Antibody Fv variants against an Hsp70-like protein from leotiomyceta

Target, the Hsp70-like protein (residues unprefixed): MKAGDAQLECVFEVDVNGILRVTATERSSGRSANITISNAVGKLSTSEIEAMVEDAAKFKTKDEAFTKKFEAKQQLESYIGRVEELINDPGLSMRMKKGNKNKIEEALSDAMSQLEIEESSPEDLKKKELALKRAMTKAMATR

Starting Fv (heavy chain H:, light chain L:, each numbered sequentially): VH: QITLKESGPTLVKPTQTLTLTCTFSGFSLADKRITVSWIRQPPGKALEWLALIFWNDYKHNNPSLKSRLTVTKDTSKNQVVLTMTNMDPVDTATYYCARILGGKALAYWGQGTLVTVSS VL: DIQMTQSPSSLSTSVGDRVTITCRASQGIDSGLAWYQQKPGKAPKLLIYEASSLYSGVASRFSGSGSGTDFTFTISSLQPEDVATYFCQQGYDYPLTFGQGTKLEIK

All structures and effects on binding described here come from computation, not experiment.

(1) With the starting Fv as the reference, the first variant has tyrosine in place of H:Leu101 and histidine in place of H:Lys104, both in CDR-H3. The leucine grazes target Asp110, Ser113 and Ile117, and the lysine forms a salt bridge with Glu106. The pair is predicted to be severely damaging. No reliable binding pose emerges, so loss of the bridge and crowding by tyrosine are only possible explanations.

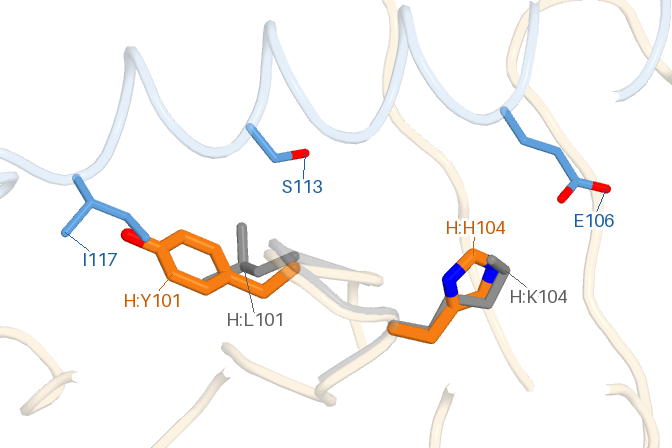
H:Tyr101 and H:His104 overlaid on the reference pose near Glu106, Ser113 and Ile117, with old side chains gray, new ones orange and target residues blue. Here and below, any dashes link polar atoms that lie close in one sampled model; the text counts only contacts that most of the models share.

(2) Tryptophan in place of H:Phe54 (CDR-H2) accompanies proline in place of H:Gly102 (CDR-H3). The phenylalanine rests against Glu106, while the glycine only brushes Asp110, Ser113 and Lys128. This variant is predicted to boost binding and becomes the reference. Tryptophan covers Glu105 and Glu106, and proline nestles against Ser113, Gln114, Ile117 and Lys128. Proline plausibly fills space and stiffens the loop, although the two contributions are not separated.

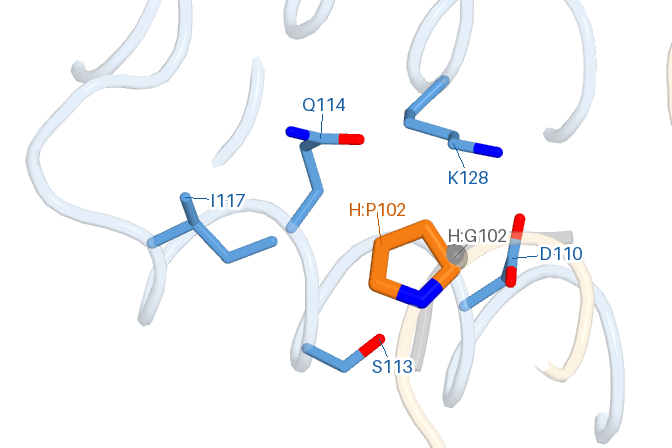
Proline in place of H:Gly102, with Asp110, Ser113, Gln114, Ile117 and Lys128.

(3) Lysine stands in place of H:Arg99, a CDR-H3 residue salt-bridged to Glu116. The change is predicted to be neutral, and the reference keeps arginine. Lysine preserves the bridge, though one between H:Lys32 and Glu116 disappears. Either positive side chain appears able to serve here.

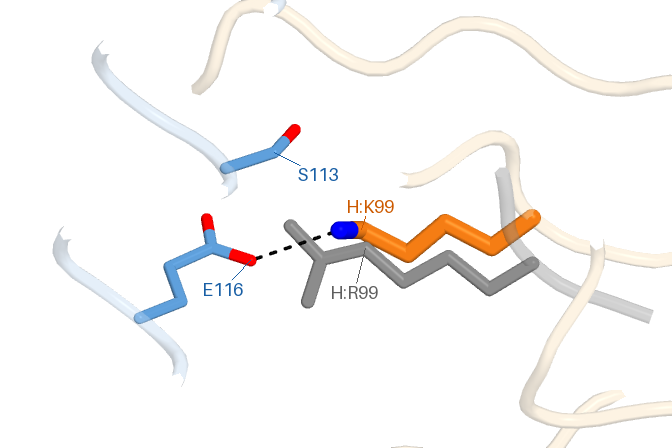
Lysine in place of H:Arg99, with Ser113 and Glu116.

(4) This variant carries arginine in place of H:Tyr58 in CDR-H2, where the tyrosine scarcely reaches Asn102. Predicted to be advantageous, the change is carried forward. Arginine lies along Asn102 and forms a salt bridge with Glu106. Elsewhere, H:Asn56 gains a hydrogen bond to Glu105 and H:Pro102 meets Asp110, while H:Trp55 loses its packing against Ser109. A long, positive side chain probably suits this acidic stretch of helix.

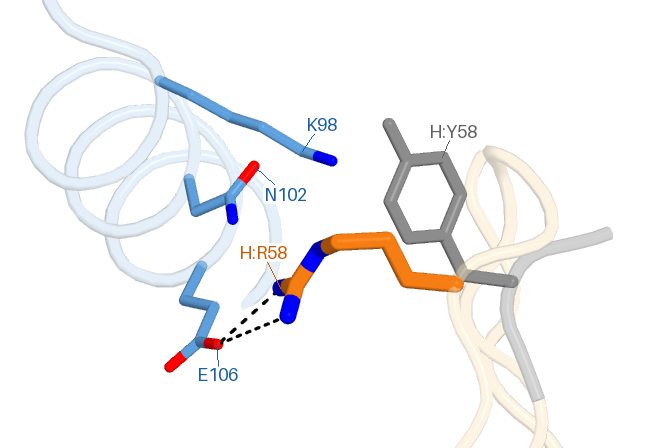
Arginine in place of H:Tyr58, with Lys98, Asn102 and Glu106.

(5) Lysine is put in place of H:Trp54, whose ring lies against Glu106 and Ser109. The change is predicted to diminish binding and is dropped. Lysine pairs with Glu106 and H:Trp55 regains Ser109, but H:Arg58 loses its Glu106 bridge and H:Pro102 its Asp110 contact. The variant seems to give up aromatic packing merely to move a salt bridge between neighbours.

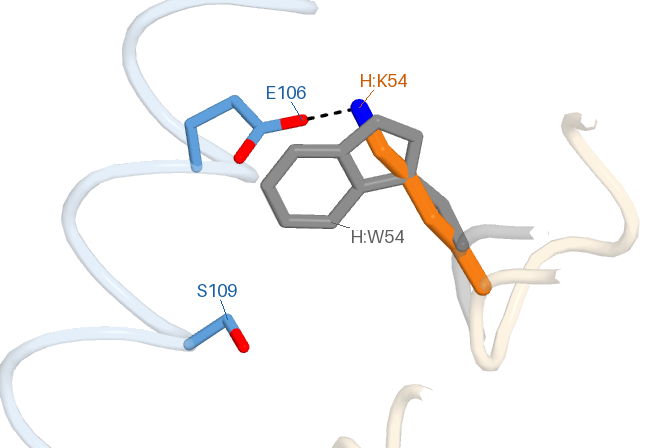
Lysine in place of H:Trp54, with Glu106 and Ser109.

(6) Phenylalanine in place of H:Trp54 is combined with aspartate in place of L:Ser31 (CDR-L1). The tryptophan contacts Glu106 and Ser109, whereas the serine has no stable target partner. The combination is predicted to be advantageous and becomes the reference. Phenylalanine keeps both contacts, and aspartate forms a salt bridge with Lys127. H:Trp55 gains packing against Ser109 and Met112, L:Tyr94 hydrogen-bonds to Glu106, and H:Pro102 loses Asp110. The new charge pair may help, as may a smaller ring that lets its neighbours settle.

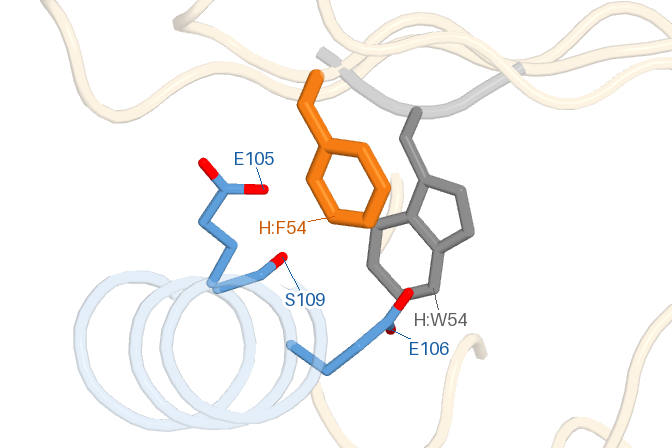
Phenylalanine in place of H:Trp54, with Glu105, Glu106 and Ser109.

(7) The changes are methionine in place of H:Arg33 (CDR-H1) and arginine in place of H:Pro102. In the reference, H:Arg33 leans on Met112, and the proline sits among Ser113, Gln114, Ile117 and Lys128. Together they are predicted to diminish binding sharply, and neither is kept. The complex cannot be modelled with confidence. One possibility is that arginine is too large for the proline's niche and is repelled by Lys128.

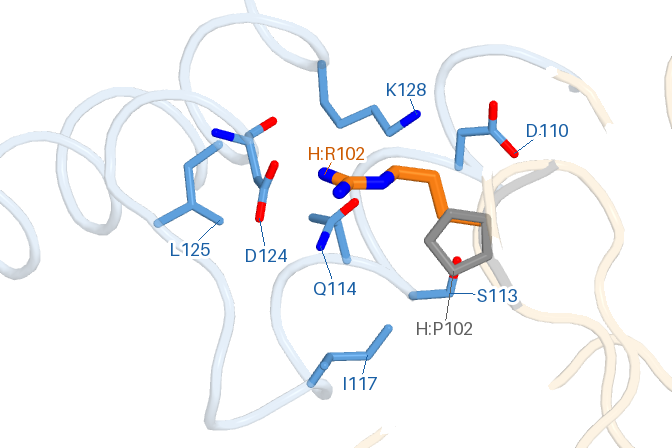
Arginine in place of H:Pro102, overlaid on the reference pose near Asp110, Gln114, Ile117, Asp124 and Lys128.

(8) Glutamine is introduced in place of H:Ile100, a CDR-H3 residue in marginal contact with Ser109 and Ser113. This is predicted to be damaging, so isoleucine stays. Glutamine only skims Ser113. Although L:Ser53 gains a hydrogen bond to Asp124, H:Phe54 loses Ser109, and H:Trp55 loses Leu108 and Met112. The isoleucine may therefore act indirectly, supporting the CDR-H2 aromatic rings.

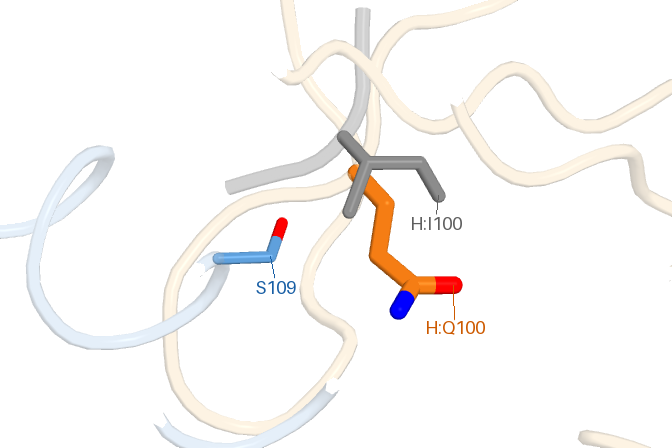
Glutamine in place of H:Ile100, with Ser109.

(9) Here histidine appears in place of H:Phe54, which presses against Glu106 and Ser109. Binding is predicted to diminish, and the reference stands. Histidine exchanges that packing for a hydrogen bond to Glu106, and H:Pro102 loses contact with Lys128. A polar bond apparently does not make up for the fit of the phenyl ring.

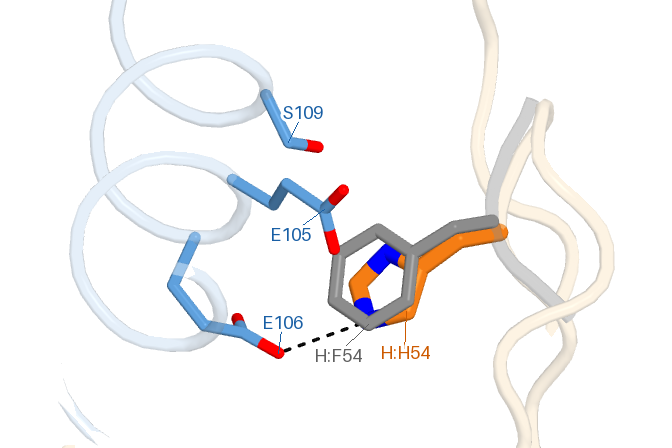
Histidine in place of H:Phe54, with Glu105, Glu106 and Ser109.

(10) Threonine in place of H:Arg58 is paired with asparagine in place of L:Ser56 (CDR-L2). The arginine lies against Asn102 and Glu105, hydrogen-bonds to the Asn102 backbone and forms salt bridges with Glu105 and Glu106; the serine hydrogen-bonds to Glu119. The variant is predicted to be damaging and is set aside. Threonine hardly reaches Glu105, and H:Phe54 loses Ser109. Asparagine contacts Ile117 and bonds to the backbone of Glu118 and Glu119. The lost salt bridges probably outweigh these additions.

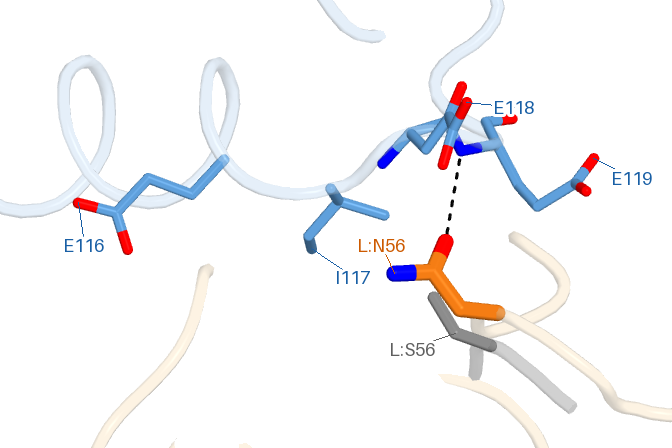
Asparagine in place of L:Ser56, with Glu116, Ile117, Glu118 and Glu119.

(11) Methionine in place of H:Arg33 now comes with arginine in place of L:Ser56. The original residues contact Met112 and hydrogen-bond to Glu119, respectively. These changes are predicted to diminish binding and are not retained. Methionine fits against Glu84, Leu108 and Met112, but H:Trp55 loses Met112, and L:Arg56 only grazes Glu119 without forming a salt bridge. Either change could be responsible. The milder outcome than in variant 7 suggests that H:Arg102 contributes to the large loss there.

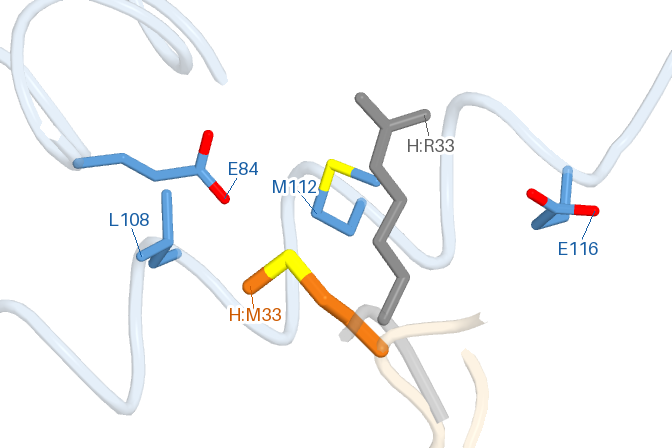
Methionine in place of H:Arg33, with Glu84, Leu108, Met112 and Glu116.

(12) This variant has glutamine in place of H:Arg33, which touches Met112, and tyrosine in place of H:Phe54, which touches Glu106 and Ser109. The predicted effect is damaging, leaving the reference unchanged. Both new residues keep those contacts, and glutamine adds a hydrogen bond to Glu84, but L:Tyr94 loses its hydrogen bond and packing with Glu106. The added hydroxyl may disturb L:Tyr94, or removing a positive charge near acidic target residues may be costly.

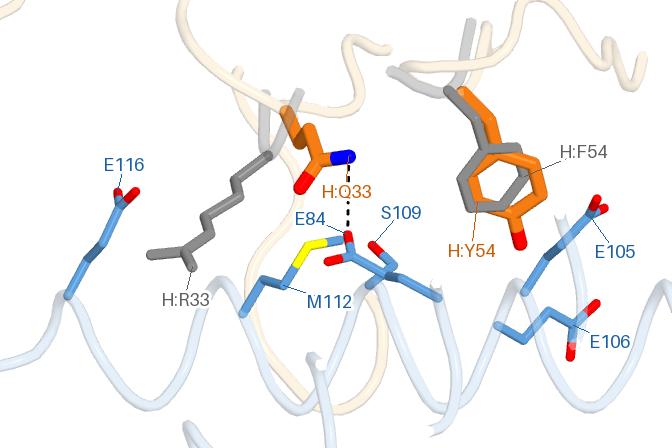
Glutamine in place of H:Arg33 and tyrosine in place of H:Phe54, with Glu84, Glu106, Ser109 and Met112.

(13) Threonine in place of H:His60 (CDR-H2) joins glycine in place of H:Pro102. The histidine lightly touches Glu106, and the proline contacts Ser113, Gln114, Ile117 and Lys128. The pair is predicted to be highly damaging and is discarded. Threonine finds no lasting partner, and glycine offers just a backbone hydrogen bond to Ser113. H:Leu101 gains contact with Ile117, while H:Trp55 loses Glu105. Loss of proline's packing and rigidity is a likely cause, consistent with variant 2, though H:His60 may also matter.

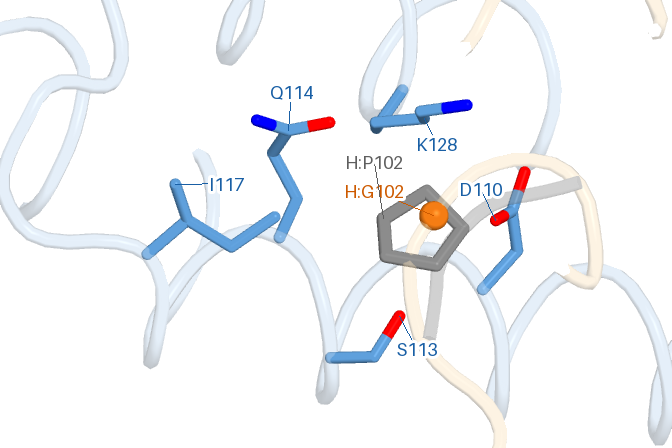
Glycine in place of H:Pro102, with Ser113, Gln114, Ile117 and Lys128.

(14) Alanine in place of H:Pro102 is tested with arginine in place of L:Tyr55 (CDR-L2). Both original residues rest on Ile117, the proline also meeting Ser113, Gln114 and Lys128. The variant is predicted to diminish binding and is not adopted. Alanine retains only Gln114, and arginine leaves Ile117 for a salt bridge with Glu119. H:Leu101 picks up Ile117, and L:Ser56 trades its side-chain hydrogen bond to Glu119 for a backbone bond and packing. Thinner coverage of Ile117 and its surroundings plausibly costs more than the bridge returns.

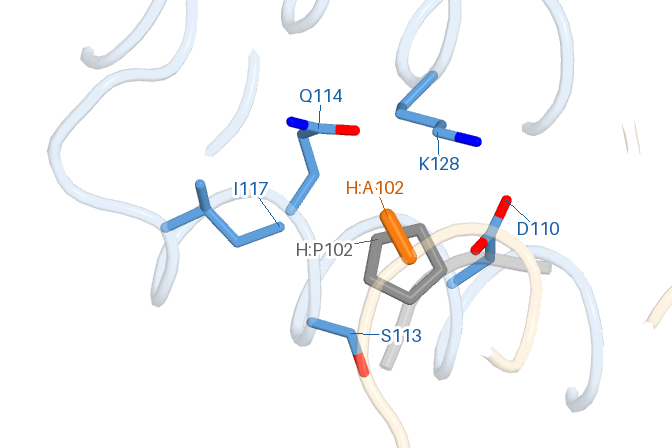
Alanine in place of H:Pro102, with Ser113, Gln114, Ile117 and Lys128.

Variant 6 is the best overall, with a confidently modelled interface and much better predicted binding than the starting Fv. It differs from the start by H:Arg58, H:Pro102 and L:Asp31.

Its sequence is: VH: QITLKESGPTLVKPTQTLTLTCTFSGFSLADKRITVSWIRQPPGKALEWLALIFWNDRKHNNPSLKSRLTVTKDTSKNQVVLTMTNMDPVDTATYYCARILPGKALAYWGQGTLVTVSS VL: DIQMTQSPSSLSTSVGDRVTITCRASQGIDDGLAWYQQKPGKAPKLLIYEASSLYSGVASRFSGSGSGTDFTFTISSLQPEDVATYFCQQGYDYPLTFGQGTKLEIK

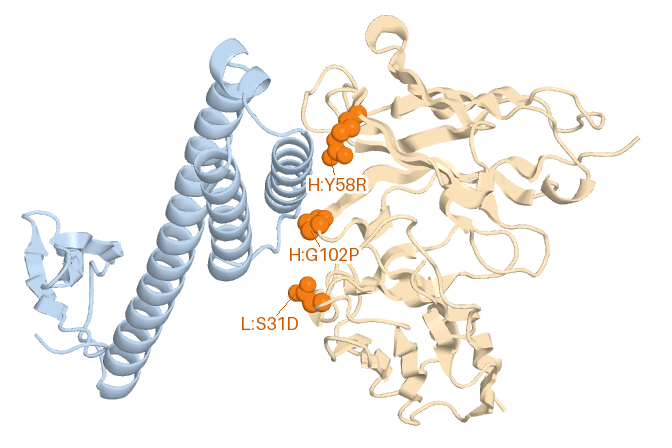
The final complex, with the target pale blue, the Fv pale orange and side chains that differ from the start as orange spheres.

For this target, the predictions favor matched charges around a closely packed core. Positive side chains at H:58 and H:104 face the acidic patch of Glu105 and Glu106, either arginine or lysine at H:99 pairs with Glu116, and aspartate at L:31 meets Lys127. Between them, H:Phe54 and H:Trp55 lay aromatic rings along the helix from Glu105 to Met112, apparently supported by hydrophobic H:Ile100. H:Pro102 joins L:Tyr49 and L:Tyr55 around Ile117, while H:Arg33 contacts Met112, and L:Tyr94 and L:Ser56 hydrogen-bond to Glu106 and Glu119, respectively.

Single changes argue against lysine or histidine at H:54 and glutamine at H:100. Paired changes argue, less specifically, against replacing H:Pro102, H:Arg33 or H:Arg58, or altering H:Leu101 and H:Lys104 together. New salt bridges and hydrogen bonds tend to be favored when the changed residue has little packing to lose, and disfavored when they replace a well-seated ring.